Client: The target is the arsenic resistance operon repressor from Bacillota: MRKIEIYEPAGCASGFCDPAIEKDLLRMEHLVQDLRERGVSISRYNIIDDGPAFLANEAVKTALVEDGVEALPFIVVEGKLESKGEYPTDLEFAKWAGLPWSDLANYANIEKRANALAVEGTESGCGKCG

My starting nanobody, numbered sequentially along its chain, is: EVQLVESGGGLVKPGGSLRLSCAASGFTFSTRNMAWFRQAPGKEREFVSKISSGGTTYYADSVKGRFTISRDNAKNSLYLQMNSLRAEDTAVYYCARWARYSPSGGGIWGQGTLVTVSS

In silico complex, binder last:
């Protein structure tokens, strides 16, 4: 299984937060716990508390200079920066983690159900747009 | 340095199709979520579709089943295939580099391409 590093913005506790950020952080807490229980190596770094970790990774340093802190979170998989600007879906994380196909099917079913329910929502897939 | 350039807009009859393209430069395209928005005259800009760096797609209810978003990371390009066009799809369409927690909510935007659906 692959090593995943998540470089994260300040989050809700730092003053700026809206309901979409709170939902993303709650989902991430549950997802990270689930993936760790499956043996996935996941590290989470917060820009407020873990500055040295941001500086220690060359790809993360470069991304901060080029895109700024507004492009957090950054997702690094086996040392390669794979995603910026939004927390990926649970299925995307499971794929990057190298989980067996049987485990991926579970995440795919959850994603299909969430998308179907979001069809009835107003801001589905966009989160906070305004 | 960051540029998003939309193309493919034009005049089309109801029921017709158009394919929009967006050429991206000045950033690492493959790692970014990308989106289409549109703005009709006198209305607020609205979400149309988003595609994640991992390939997950999202659509506004008003376009589901008619529009298809796609990307080609080798060409740094984003696409929107628009089928079964209706008069209410008339708008300027914008390509956007998505940043969920940006103050603007949508990140960096192109200049737009006009789509007119009219008999």
């Amino acid at each position: 299984m692959r090593k995943i590093e998540i470089y994260e913005p300040a989050g809700c506790a730092s003053g700026f937060c809206d309901p979409a950020i709170e939902k993303d952080l709650l989902r991430m807490e549950h997802l990270v716990q689930d993936l760790r229980e499956r043996g996935v190596s996941i590290s989470r770094y917060n820009i407020i508390d873990d500055g040295p970790a941001f500086l220690a990774n060359e790809a993360v340093k470069t991304a901060l200079v080029e895109d700024g802190v507004e492009a957090l979170p950054f997702i690094v998989v086996e040392g390669k920066l794979e995603s910026k600007g939004e927390y990926p879906t649970d299925l995307e994380f499971a794929k990057w983690a190298g989980l067996p196909w049987s485990d991926l099917a579970n995440y795919a079913n959850i994603e299909k159900r969430a998308n179907a329910l979001a069809v009835e929502g107003t801001e589905s897939g966009c989160g906070k747009c305004g | 340095e960051v540029q998003l350039v939309e193309s493919g807009g034009g005049l089309v009859k109801p029921g017709g199709s158009l394919r929009l393209s967006c050429a991206a430069s000045g950033f690492t395209f493959s790692t970014r979520n990308m989106a289409w928005f549109r703005q009709a005259p006198g209305k607020e800009r609205e979400f149309v579709s988003k595609i994640s760096s991992g390939g997950t797609t999202y659509y506004a209810d008003s376009v589901k089943g008619r529009f298809t978003i796609s990307r080609d990371n080798a060409k740094n390009s984003l696409y929107l295939q628009m089928n079964s066009l209706r008069a209410e799809d008339t708008a300027v369409y914008y390509c956007a580099r998505w940043a969920r927690y940006s103050p603007s909510g949508g990140g960096i935007w192109g200049q737009g391409t006009l789509v007119t659906v009219s008999s």

Consultant: All structures and binding effects discussed here are predictions, not experimental findings.

Client: Suppose I introduce Y58H in the binder's CDR2. What happens to binding?

Consultant: Predicted binding decreases. Y58 only grazes the target's T89 and N115, and the mutant has no reliable pose, so the contacts leave the loss unexplained. The starting sequence remains the working design.

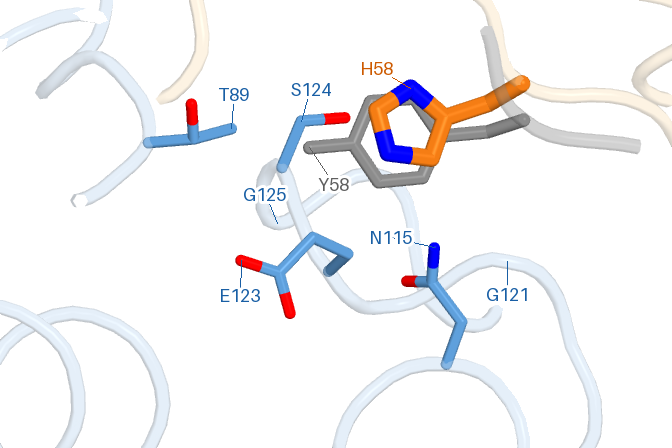
Y58H near target T89 and N115, with the old side chain gray, the new one orange and target residues blue. Only one of the repeated predictions is pictured each time, with dashes for its possible hydrogen bonds; the discussion ignores those that don't recur across predictions.

Client: Does T31R in CDR1 make a better or a worse binder?

Consultant: A far worse one, by prediction. T31 rests against the target strand from L81 to K84, with a backbone hydrogen bond to K84. The mutant cannot be placed confidently; a long, positive side chain may fit poorly beside that lysine.

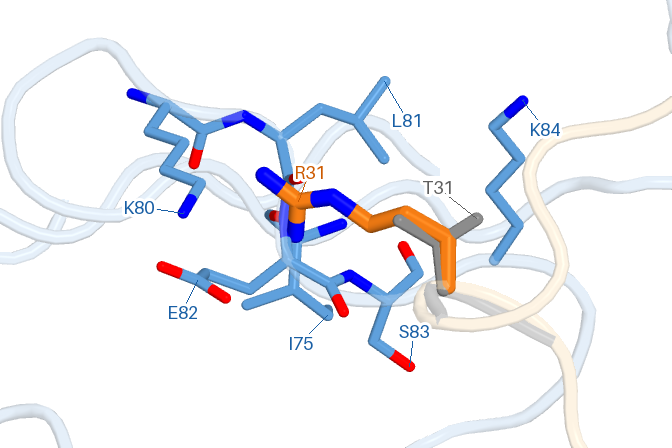
T31R laid onto the earlier pose, beside target L81 through K84.

Client: If G54N+R100G were built, would it beat the working design?

Consultant: Probably not; it is predicted to fall short. G54 in CDR2 just brushes target E92, whereas R100 in CDR3 forms salt bridges with target D24 and E86. Losing that charge is a plausible cause, but the mutations come together and yield no dependable pose.

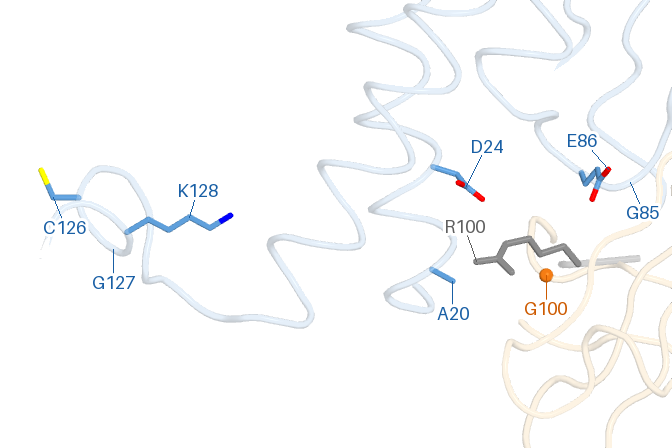
R100G with target D24, G85 and E86.

Client: Is R32W harmful or helpful to the complex?

Consultant: Helpful, in the model. R32 in CDR1 pairs with target D67 but also lies against the positive K84. Tryptophan gives up the salt bridge and packs against target D67, A71 and K84 as the pose shifts. A broad, neutral ring may suit this patch of mixed charge better. R32W joins the working design.

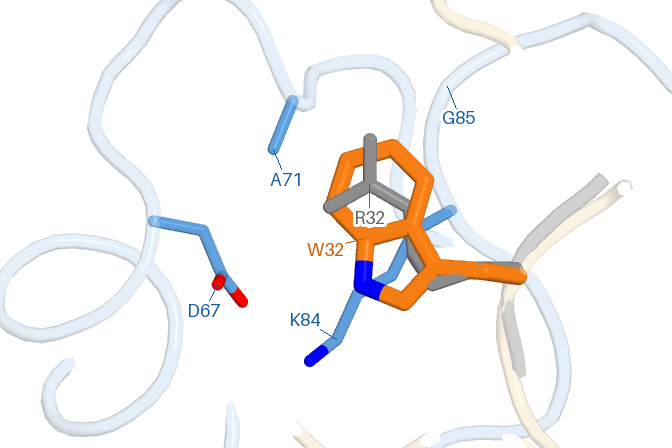
R32W with target D67, A71 and K84.

Client: What happens to binding if I introduce W98S+G106M in CDR3?

Consultant: Predicted binding drops sharply. W98 hydrogen-bonds to target E86 and lies against E86 and G125, while G106 makes a backbone hydrogen bond to that same G125. No trustworthy pose emerges. Losing the ring, losing glycine's flexibility, or both could be responsible.

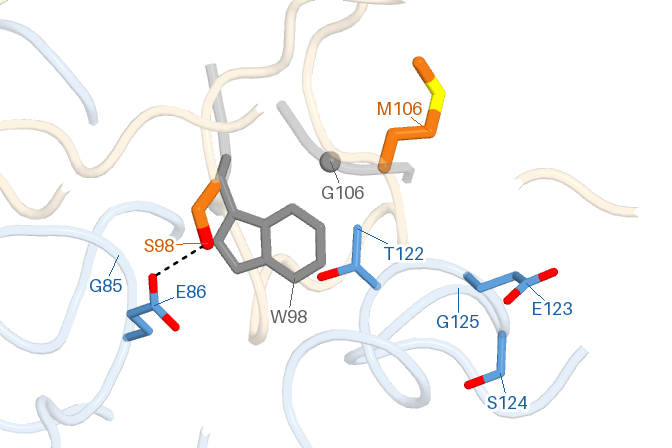
W98S+G106M with target E86 and G125.

Client: Could you assess whether S53N+W98H gives a better or a worse binder?

Consultant: A much worse binder is expected. S53 in CDR2 hydrogen-bonds to the backbone of target E82, and W98 engages target E86. Asparagine may crowd the first site and histidine may underfill the second, but the mutant's placement is uncertain and neither mutation is isolated.

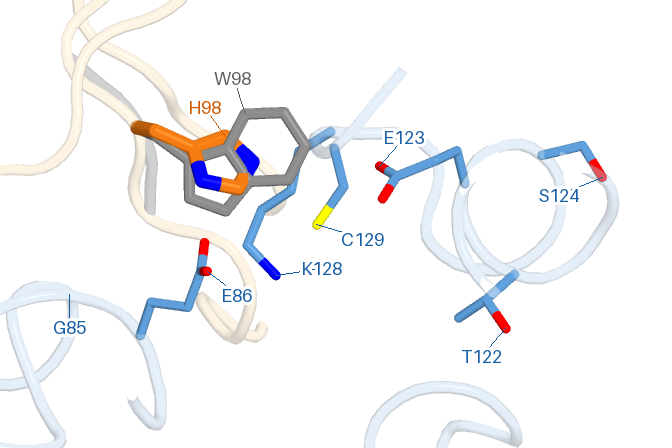
W98H with target G85, E86 and E123.

Client: Would R100T+P103A+G105K, all in CDR3, beat the working design?

Consultant: Probably not; its computed binding is weaker. T100 keeps the backbone hydrogen bond to target G85 and trades arginine's packing against E86 for a hydrogen bond. Binder position 103 has no steady contact either way, and K105 loses glycine's faint touch on target G125 to G127. The lost packing may matter, though the effects cannot be separated.

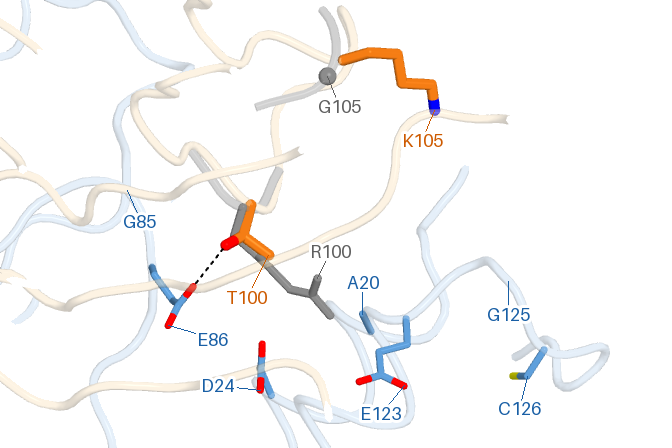
R100T+G105K with target G85, E86, G125 and C126.

Client: Does N33G+Y58R+A99V harm or help the complex?

Consultant: It is predicted to help. R58 hydrogen-bonds to target N115 and forms a salt bridge with E123, which binder W98 now also contacts. G33 gives up a hydrogen bond to target E86, and V99, like alanine, only skims target E70 and G85. Binder R97 loses its bridge to target D67, and Y101 its contact with target P73. No single mutation can take the credit, and all three carry forward.

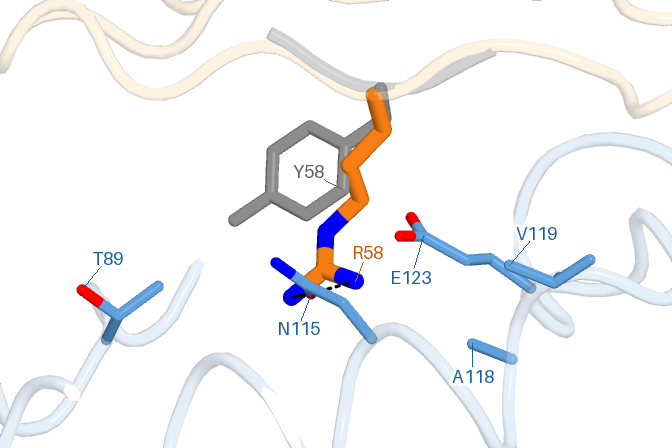
Y58R with target N115 and E123.

Client: Say I introduce W32K. What happens to binding?

Consultant: Modelled binding falls steeply. The ring covering target D67, A71 and K84 is gone, and no convincing pose remains. Both lysine and arginine trail tryptophan here, suggesting that packing is worth more than a positive charge near D67.

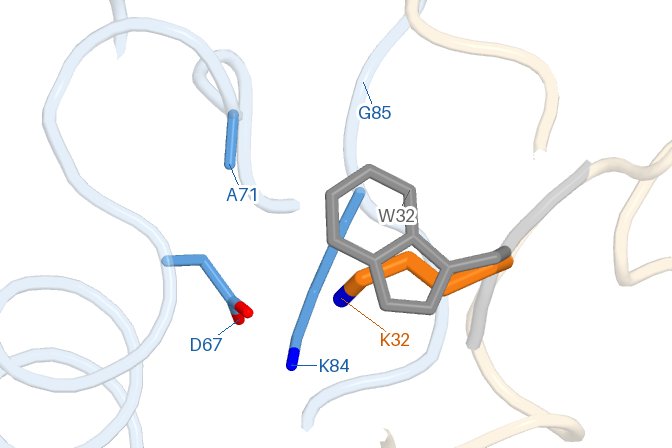
W32K laid onto the earlier pose, beside target D67, A71 and K84.

Client: Is the binder better or worse with S30G+R58S?

Consultant: Neither; predicted binding stays comparable. Position 30 in CDR1 hardly reaches target E82 either way. S58 loses the bonds to target N115 and E123, and W98 leaves E123, while framework F37 gains contact with target C129. R58's bonds therefore look dispensable, unless the other changes compensate. The working design keeps S30 and R58.

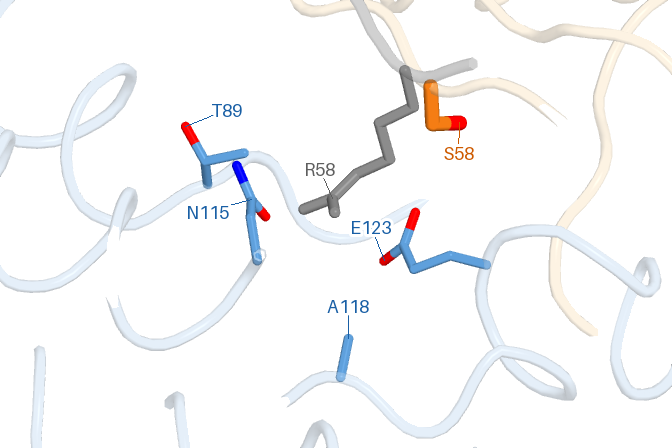
R58S with target N115 and E123.

Client: Assuming W98H+Y101Q were built, would it beat the working design?

Consultant: Probably not; it is predicted to fall far short. H98 retains the hydrogen bond to target E86 but loses tryptophan's packing. Y101 in CDR3 nestles against target I21, D24 and Y87 and hydrogen-bonds to D24; glutamine instead touches target P9 and bonds to the backbone of V69, E70 and L72. These polar contacts apparently cannot replace the two large rings.

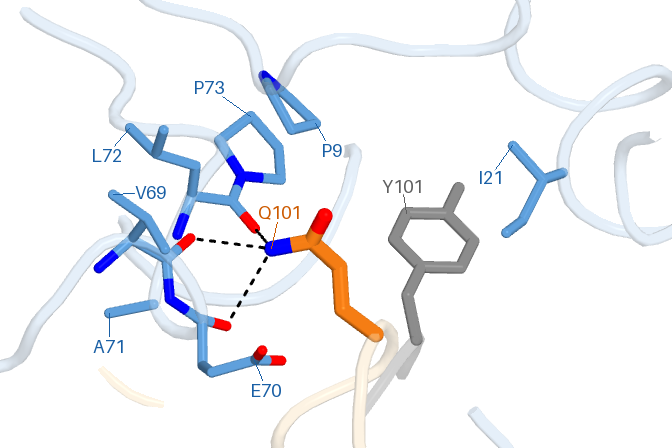
Y101Q with target P9, I21, V69, E70 and L72.

Client: Is S53D harmful or helpful?

Consultant: Very harmful, according to the prediction. S53 hydrogen-bonds to target S83 and the backbone of E82, while the mutant finds no reliable pose. Aspartate would bring negative charge near target E82 and E92, so repulsion is plausible, as is crowding.

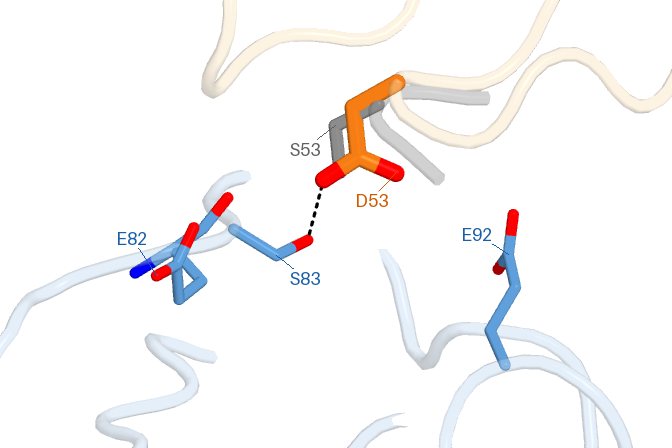
S53D with target E82, S83 and E92.

Client: What happens to binding with R100G alone?

Consultant: It is expected to decrease. Glycine preserves the backbone hydrogen bond to target G85 but loses the D24 salt bridge and the packing against E86. The pose shifts, and binder R58 loses its bridge to target E123. The arginine side chain thus seems to contribute beyond what its backbone supplies.

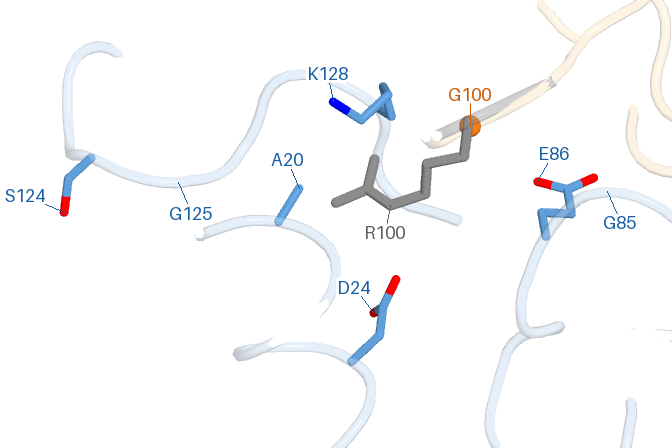
R100G with target A20, D24, G85 and E86.

Client: Would R58G+R100H make a better or a worse binder?

Consultant: A far worse one, as modelled. G58 makes no lasting contact, and H100 keeps its contacts with target G85 and E86 but lacks the D24 salt bridge. As the pose moves, binder W98 and Y101 also lose some packing. Weakening both sites at once may explain the size of the drop.

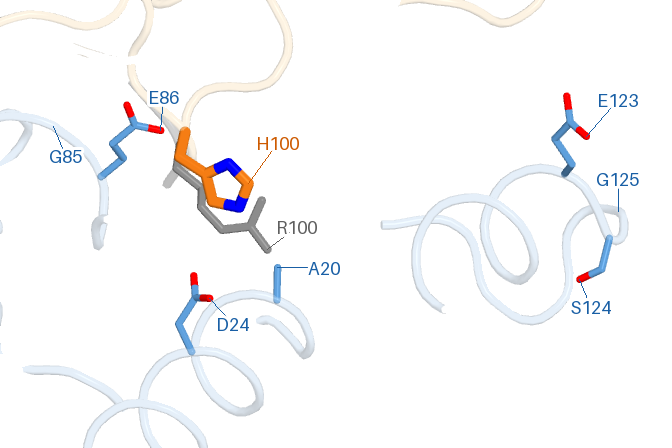
R100H with target D24, G85 and E86.

Client: If T31L+R58Y were built, would it beat the working design?

Consultant: Most likely, yes; predicted binding improves. L31 keeps threonine's contacts with target L81, E82 and K84, including the backbone hydrogen bond. The restored Y58 leans on target N115, giving up the E123 salt bridge, and binder W32 adds contact with target G85. Leucine may offer the strand more nonpolar surface without arginine's charge, but its effect is not isolated. Both mutations are kept.

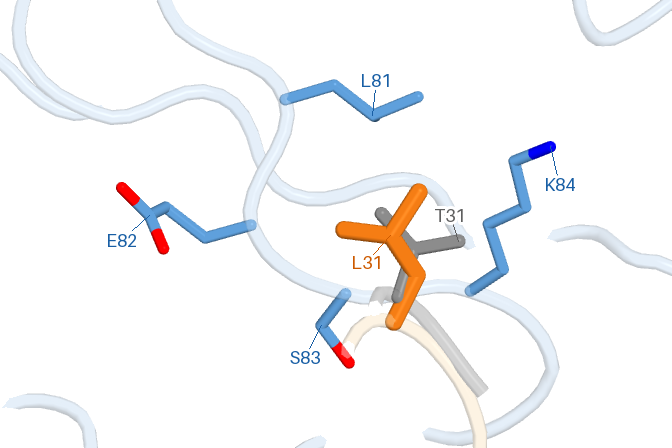
T31L with target L81, E82, S83 and K84.

Client: Which design ranks highest overall?

Consultant: The one carrying T31L+R32W+N33G+A99V. It is predicted to bind far better than the start, with moderate confidence in its interface: EVQLVESGGGLVKPGGSLRLSCAASGFTFSLWGMAWFRQAPGKEREFVSKISSGGTTYYADSVKGRFTISRDNAKNSLYLQMNSLRAEDTAVYYCARWVRYSPSGGGIWGQGTLVTVSS

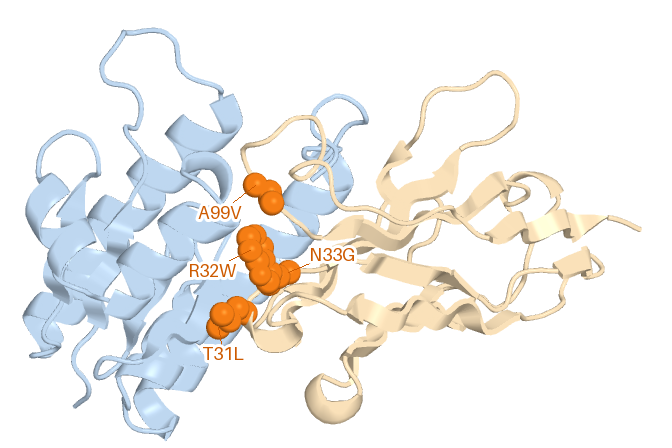
The final complex, with the target pale blue, the binder pale orange and side chains that differ from the start as orange spheres.

Client: What does this target want from a binder?

Consultant: The predictions favor uncharged packing residues in CDR1: leucine at 31 along the target's L81 to K84 strand and, most clearly, tryptophan at 32 over D67, A71 and K84. In CDR3 they favor W98 against target E86, R100 reaching target D24, and Y101 against target I21 and Y87, although the evidence for those two rings comes from combined mutations.

In CDR2, a small, neutral serine suits position 53, while 58 accommodates tyrosine, arginine or serine in the combinations seen. Binder K50 pairs with target E86, R97 with target D67, and S52 and T56 with target E92, but their importance is untested. The predictions argue against positive charge at binder positions 31 and 32, aspartate at 53, stripping the side chain from 100, and shrinking the aromatic residues of CDR3.